# Fitting a helical minibinder to a rhodanese domain

How can a small protein cover a greasy surface without stranding the polar groups around it? This site, on a fungal rhodanese domain-containing protein, posed that problem: hydrophobic side chains from its strands and a helix lay beside loops with exposed backbone. The starting binder, 70 residues long, met it with two helices and their connecting loop.

Target sequence: MASEQPWHAIFPPPKTTEPASLSREEVLDKLRAGSIGRDFILIDVRRNDYEGGTVRGAINLPAQTLYPTIPTLYQLFKNAGVRHVIWYCGSSRGRGTRAAGWFNDHIQDQGDKQMQSVILLGGIKGWATAGEDFVEFIDGYVPEHWAQLQS

Starting binder: DEEEEEEDEYEERVERMFETSQRLFKIFRYLADANPDRFEKLLKILEEQMMQMMDEAFEEEEEEDEDDED

A model of the two together, with the target as the first chain:
Amino acid sequence: MASEQPWHAIFPPPKTTEPASLSREEVLDKLRAGSIGRDFILIDVRRNDYEGGTVRGAINLPAQTLYPTIPTLYQLFKNAGVRHVIWYCGSSRGRGTRAAGWFNDHIQDQGDKQMQSVILLGGIKGWATAGEDFVEFIDGYVPEHWAQLQS
Amino acid sequence: DEEEEEEDEYEERVERMFETSQRLFKIFRYLADANPDRFEKLLKILEEQMMQMMDEAFEEEEEEDEDDED
């Protein structure tokens, strides 16, 4: 077998390697206080592992096809008034961090001081296993999925 | 089997293009639903960005079409 390249190898690495983050408690406060899709947006970047549910109101934009869309996403978010773009995947340590970094690079290239690109710390796995307050905000929740991952 | 590789690359490129377009329409719908007062503004942004993507692809095809016009 020829060596396999990671899916992101055809794209430049992000300059931002350690994007800012928000805790699940901070994101829960935003969900309870505001209208998602207006002031902030949650973006689930999972593809093959997009199972067990997602945070309420999040939109799924898989990381593997994200990079070329970033300039368009930025313009749409800016003109919608979005201030926080919050990225996550399973744990937010890989795909979510990369997506947030790519997007932050674009924000900085644009000189935008109003928008922030951040990760949801702990990802959906952290959210789904953090208790009933968080589980209430999972659309399509499949408890068996998360129970088997904890065993 | 260079011919099979070219067909696979072409099909993959077309598939990625359609997936990209689907993702952009999805996010547009989401934002427009959440911000109905901004619908026309968001639609204009999407149209401009999609036109830019098509212009880049058509530039390559226009070069091929120009060669074929003869």
């Amino acid at each position: 077998m020829a060596s396999e390249q990671p899916w992101h190898a055809i794209f430049p690495p992000p300059k931002t390697t350690e994007p800012a983050s928000l805790s699940r408690e901070e994101v829960l406060d935003k969900l309870r206080a505001g209208s998602i899709g207006r002031d902030f947006i949650l973006i689930d970047v999972r593809r093959n592992d997009y199972e067990g549910g997602t945070v309420r109101g999040a939109i799924n934009l898989p990381a593997q096809t994200l990079y070329p869309t970033i300039p368009t996403l930025y313009q749409l978010f800016k003109n919608a008034g979005v201030r926080h773009v919050i990225w996550y995947c399973g744990s937010s340590r890989g795909r979510g961090t990369r997506a947030a970094g790519w997007f932050n690079d674009h924000i900085q290239d644009q000189g935008d001081k109003q928008m922030q690109s951040v990760i949801l710390l702990g990802g959906i796995k952290g959210w789904a296993t953090a208790g009933e307050d968080f589980v209430e905000f999972i659309d399509g929740y499949v408890p068996e999925h998360w129970a088997q991952l904890q065993s | 089997d260079e011919e099979e590789e070219e067909e696979d690359e072409y099909e993959e490129r077309v598939e990625r293009m359609f997936e990209t377009s689907q993702r952009l329409f999805k996010i547009f719908r989401y934002l427009a639903d959440a911000n109905p007062d901004r619908f026309e503004k968001l639609l204009k942004i999407l149209e401009e960005q999609m036109m830019q993507m098509m212009d880049e692809a058509f530039e390559e095809e226009e070069e091929e079409d120009e060669d074929d016009e003869d």

All structures and binding effects here were computational predictions, with no experimental measurements behind them. Each design was compared with the reference, the best binder up to that point.

## The strands and the target helix

Once K26F and L42Q were made, the binder was predicted to grip far more loosely than the reference. On the first helix, Phe26 still touched the target's Ile59 but lacked lysine's hydrogen bond to the Asn60 backbone. On the second, Gln42 gained a bond to the Leu76 backbone and lost contact with Ala80. Either the missing bond or an amide against a greasy surface could have been costly.

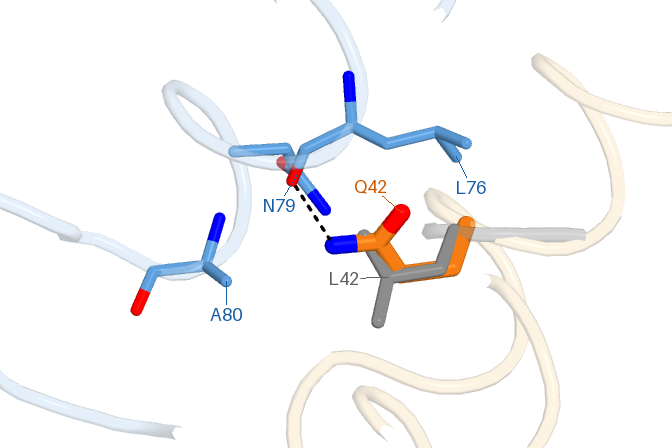
L42Q beside the target's Leu76, Asn79 and Ala80, with the old side chain gray, the new one orange and target residues blue. These views use one predicted model apiece and draw its polar contacts as dashes; some don't hold up in repeat predictions, and the text doesn't count them.

The A34P, Q49K variant looked like a far worse binder in the model, which could not place it reliably. Ala34 had rested on the target's Gly37, and Gln49 had hydrogen-bonded to Thr72. Proline may have distorted the end of the first helix, though lysine could also have contributed.

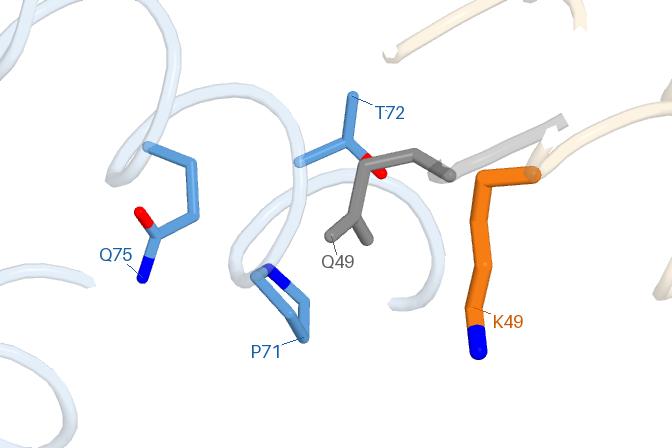
Q49K, overlaid on the earlier pose, near the target's Pro71, Thr72 and Gln75.

The binder with I27N and Y30E was expected to bind far less avidly, and had no dependable pose. Ile27 had nestled against the target's Ile59, Leu73 and Phe77, while Tyr30 had covered Gly37, Ile41 and Ile59 and bonded to the Gly57 backbone. Burying an amide and a carboxylate here probably cost too much in lost hydration.

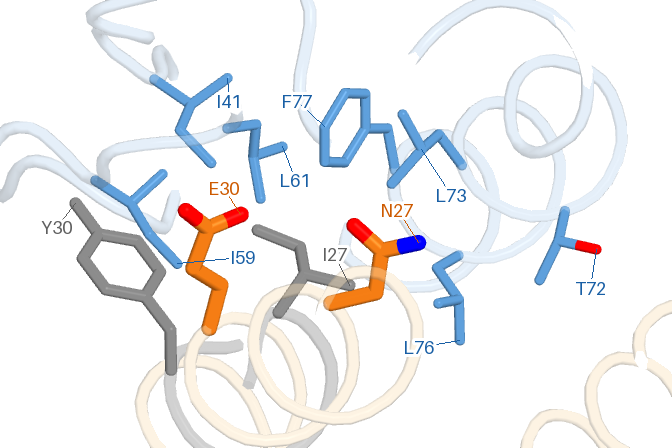
I27N and Y30E, overlaid on the earlier pose, with target residues including Ile41, Ile59, Leu73 and Phe77.

With L31Y and L42G, the predicted grip was far looser, and the binder's placement became uncertain. Leu31 had fitted against the target's Leu76, Phe77 and Ala80, and Leu42 against Leu76, Asn79 and Ala80. Tyrosine may have been too bulky for that space, but this pair could not separate the two mutations.

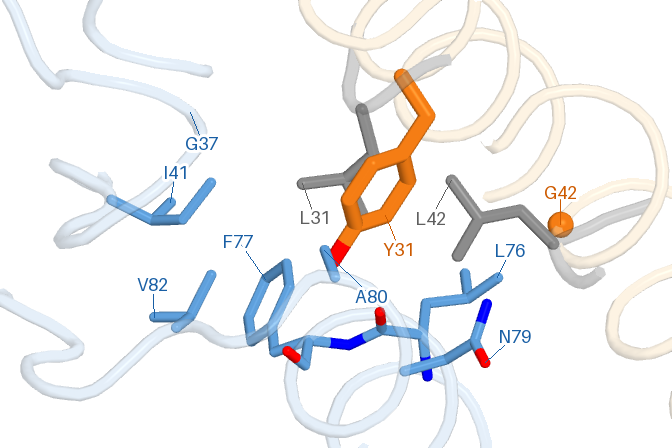
L31Y and L42G around the target's Leu76, Phe77, Asn79 and Ala80.

## The flanks of the hydrophobic patch

The R23N, R38K variant looked like a better binder in the model and became the reference. On the first helix, Asn23 kept contact with the target's Leu61, left Pro62 and hydrogen-bonded to Thr65, as the binder's Glu19 now did too. In the connecting loop, Lys38 bonded to the backbone of Ala80, where arginine had used Asn79. The added bonds to Thr65 plausibly helped, though neither mutation was tested alone.

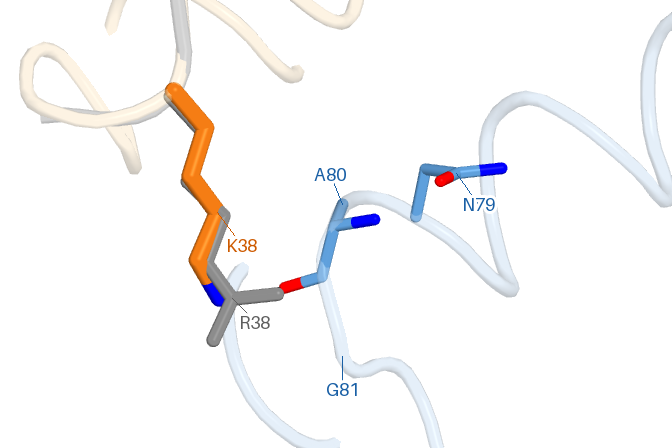
R38K beside the target's Asn79, Ala80 and Gly81.

The binder with K26I and L31Y was expected to bind far less avidly, and no credible pose emerged. Isoleucine could not supply Lys26's bond to the target's Asn60 backbone, and tyrosine again replaced the leucine facing Leu76, Phe77 and Ala80. Each change echoed an earlier setback, so both remained suspect.

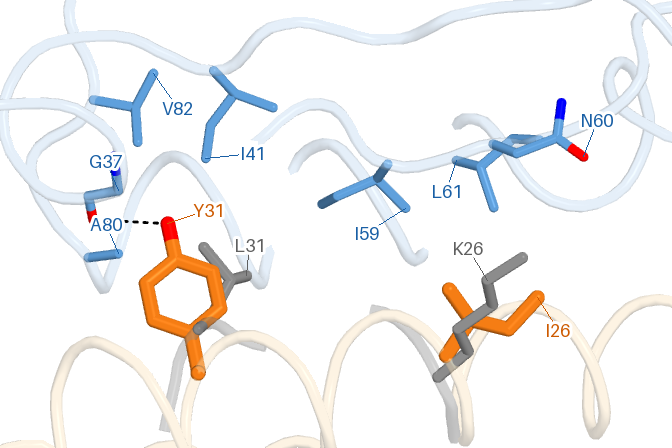
L31Y and K26I with target residues including Ile41, Ile59, Asn60 and Ala80.

Once T20S and Q49G were made, the predicted grip tightened, and this design became the reference. Thr20 had leaned on the target's Thr65 and Thr69, whereas Ser20 hydrogen-bonded to the Thr65 backbone. Gly49 gave up glutamine's bond to Thr72. The binder's Met53 now reached Pro68 and Thr69, and its Arg16 reached Ile10, suggesting that the smaller residues let this end settle more closely.

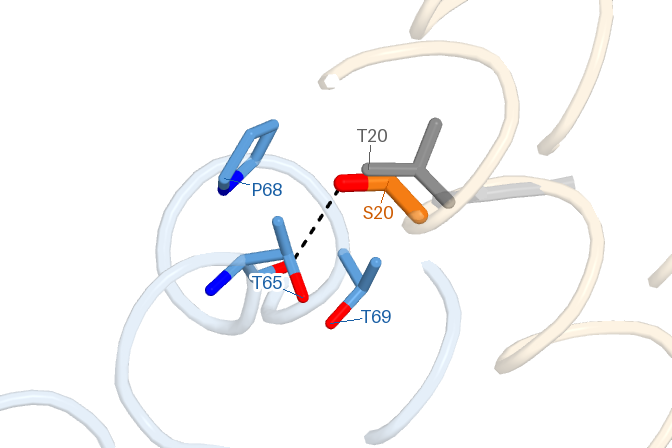
T20S near the target's Thr65, Pro68 and Thr69.

## The rim and the outer surface

The R16E, E64Y variant looked neither better nor worse in the model, so the reference stayed. Glu16 retained the target's Thr65 but lost arginine's contact with Ile10, apparently a dispensable one. Position 64, on the third helix, made no lasting contact with either side chain.

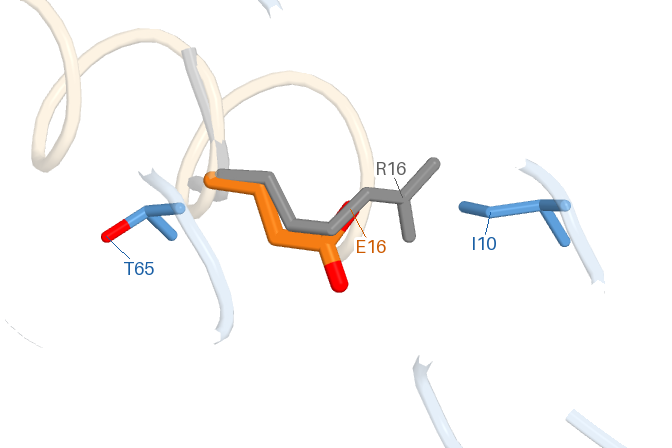
R16E with the target's Ile10 and Thr65.

The binder with L46F and E56R was expected to bind about as avidly as the reference. On the second helix, Phe46 only grazed the target's Leu76, as leucine had. Unlike the original glutamate, Arg56 reached the target, touching Pro71 and bonding to the Pro68 backbone. Such a peripheral bond may have done little more than replace one with water.

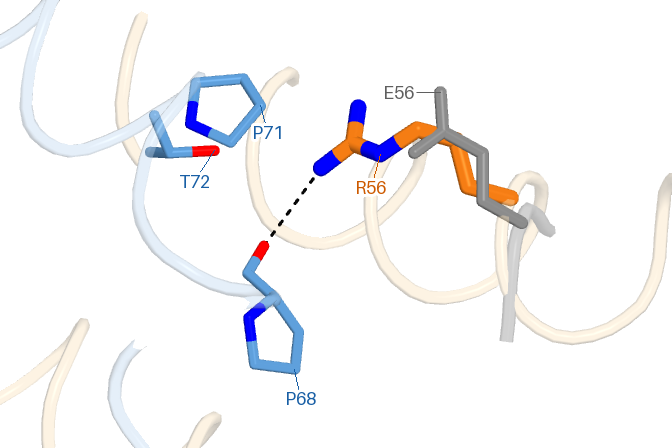
E56R near the target's Pro68, Pro71 and Thr72.

With M51E and D67K, the computed grip was about as tight as before. Neither position, on the second and third helices respectively, engaged the target steadily before or after, which probably explained why the charge changes mattered so little.

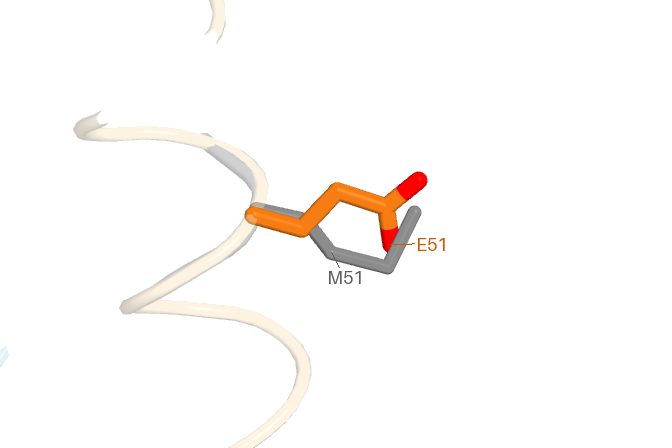
M51E, with no target residue close enough to be drawn.

## Across the central patch and the Thr65 loop

The L42G, D67K variant looked like an equally good binder in the model. Gly42 merely brushed the target's Leu76 and Asn79, where leucine had packed, and the binder's Lys38 shifted from Ala80 to Asn79. Position 67 remained out of contact. Leucine thus seemed dispensable, pointing toward L31Y as the likelier problem in their earlier pairing.

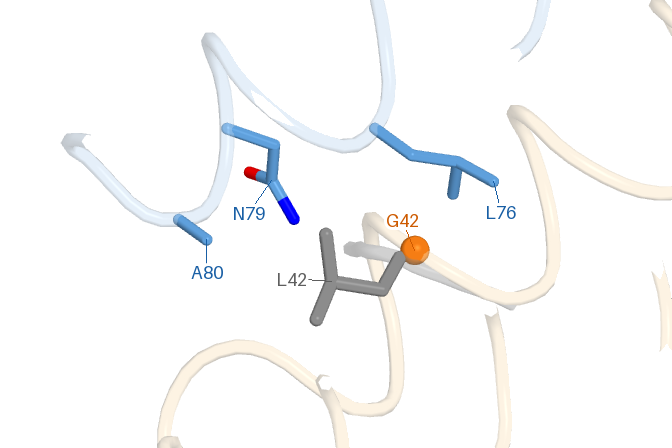
L42G opposite the target's Leu76, Asn79 and Ala80.

The binder with E2R and I27A was expected to bind about as avidly as the reference. Position 2 stayed clear of the target. Ala27 only skimmed Ile59, Leu73 and Leu76, giving up isoleucine's firmer packing and its reach to Phe77. The contacts did not explain this tolerance.

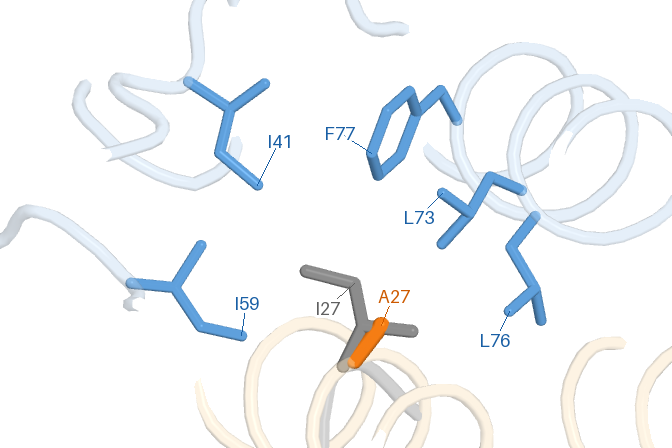
I27A facing the target's Ile41, Ile59, Leu73, Leu76 and Phe77.

Once E19S and L24Q were made, the predicted grip loosened. Ser19 lacked glutamate's salt bridge to the target's Arg47 and its hydrogen bond to Thr65. Gln24 kept only Thr72 from leucine's footprint, which had included Thr69 and Leu73. The binder also lost Ser20's backbone bond and Met53's packing, so a polar residue at 24 may have unsettled the surrounding fit.

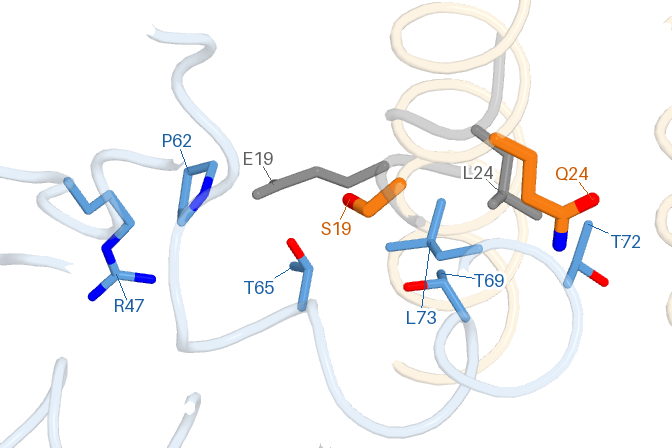
L24Q and E19S with target residues including Arg47, Thr65, Thr69 and Leu73.

The I27A, F39K variant looked on a par with the reference in the model. Alanine again sat lightly against the target's Ile59, Leu73 and Leu76, and position 39, on the second helix, had no steady contact either way. Bulk at 27 again appeared optional.

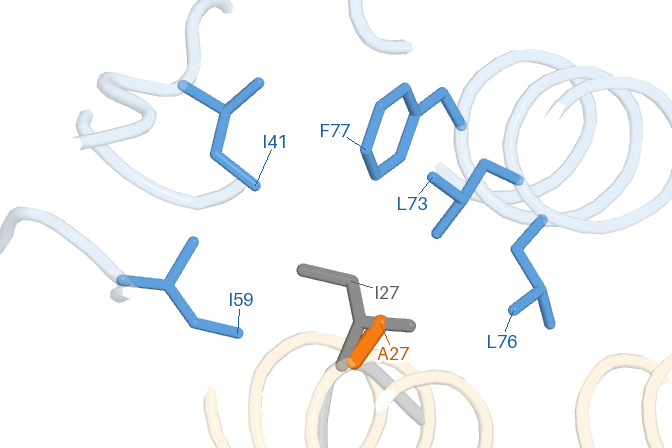
I27A beside the target's Ile59, Leu73, Leu76 and Phe77.

The binder with I27V and A34V was expected to bind with much the same avidity. Val27 kept isoleucine's partners and added the target's Leu61 and Leu76. Val34 stayed on Gly37 and also touched Arg38, bonding to it through its own backbone. Both positions seemed to accept a modest nonpolar side chain without profiting from the extra contacts.

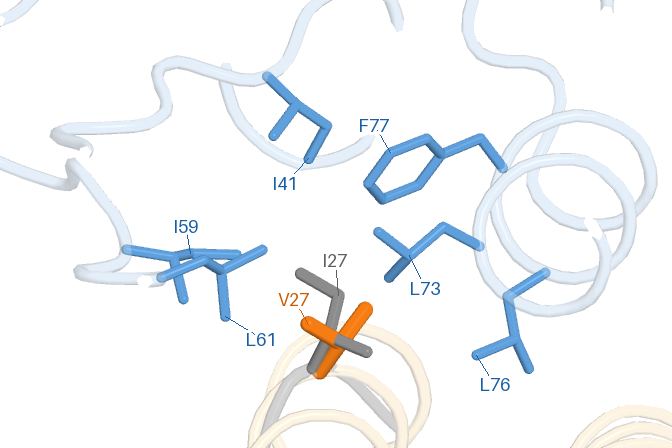
I27V among target residues including Ile59, Leu61, Leu73 and Phe77.

With E19T and K41T, the predicted grip was essentially unchanged. Thr19 touched the target's Thr65 but lost both the hydrogen bond and the Arg47 salt bridge. On the second helix, Thr41 touched Asn79 without lysine's hydrogen bond. These polar links appeared expendable, making L24Q the stronger suspect in the E19S design.

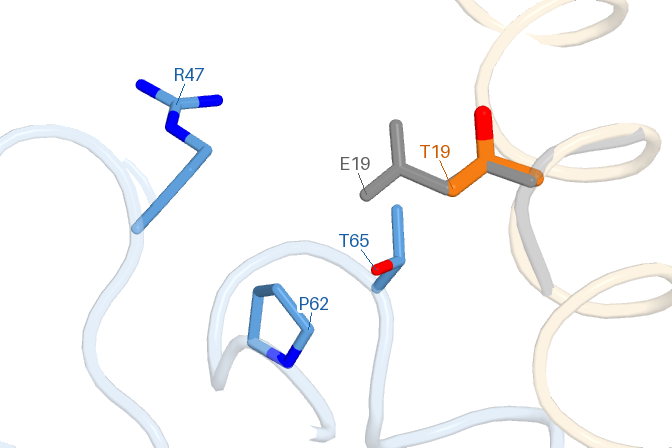
E19T near the target's Arg47, Pro62 and Thr65.

The S20P, M53H variant looked like a worse binder in the model. Pro20 could not donate serine's hydrogen bond to the target's Thr65 backbone and may have strained the first helix. His53 kept Pro68 but lost methionine's contact with Thr69. Either change could have loosened this end of the interface.

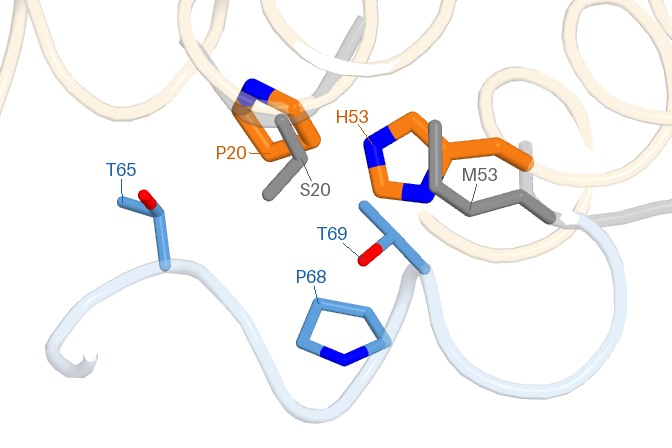
M53H and S20P around the target's Thr65, Pro68 and Thr69.

The binder with N23H and Y30F was expected to bind about as avidly as the reference. His23 preserved the hydrogen bond to the target's Thr65, added one to the Pro62 backbone and spread onto Leu66 and Thr69. Phe30 lost the Gly57 backbone bond but still covered Gly37, Ile41 and Ile59, and added Ile36. The ring probably mattered more than the hydroxyl, unless histidine offset a loss.

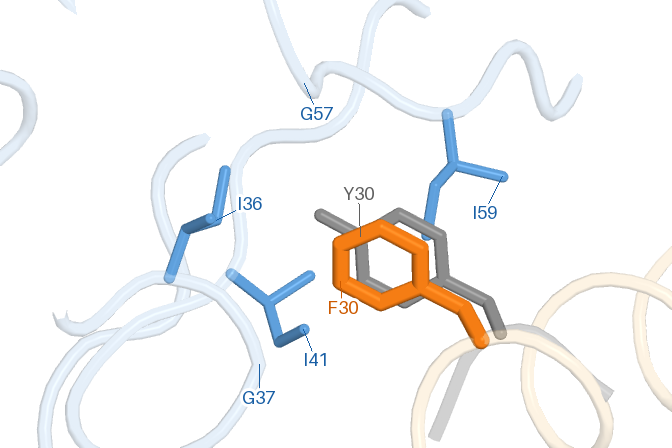
Y30F against the target's Ile36, Gly37, Ile41, Gly57 and Ile59.

## The whole interface

The best design carried R23N and R38K together with T20S and Q49G. It was predicted to bind far better than the starting binder, with a confidently modelled interface.

Final binder: DEEEEEEDEYEERVERMFESSQNLFKIFRYLADANPDKFEKLLKILEEGMMQMMDEAFEEEEEEDEDDED

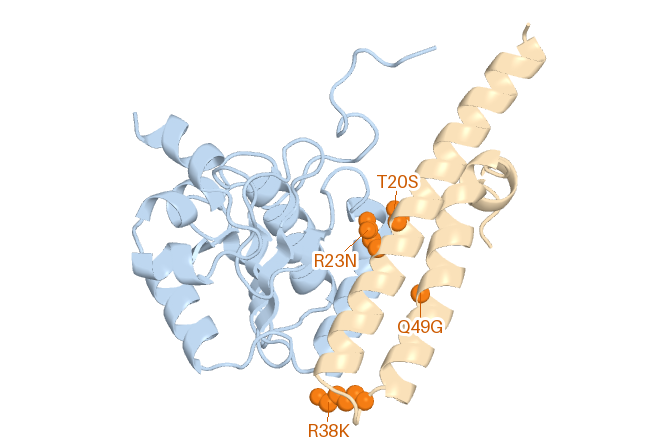
The final complex, with the target pale blue, the binder pale orange and side chains that differ from the start shown as orange spheres.

The predictions favored a first helix with a nonpolar face: leucine at 24 against the target's Thr69, Thr72 and Leu73, an aromatic ring at 30 over Ile41 and Ile59, and leucine at 31 against Leu76, Phe77 and Ala80. Position 27 accepted alanine, valine or isoleucine, and 34 accepted alanine or valine.

Around that face, they favored hydrogen-bond donors: serine at 20 and asparagine or histidine at 23 for the target's Thr65, and lysines at 26 and 38 for the Asn60 and Ala80 backbones. Glycine at 49 and methionine at 53 suited the stretch from Pro68 to Thr72.

The changes to avoid, although each was seen only in a pair, were polar replacements at 24, 27, 30 or 42, tyrosine at 31, hydrophobic residues at 26, and proline at 20 or 34. Lysine at 49 and histidine at 53 shared that suspicion. Extra rim contacts and altered surface charges brought no predicted gain.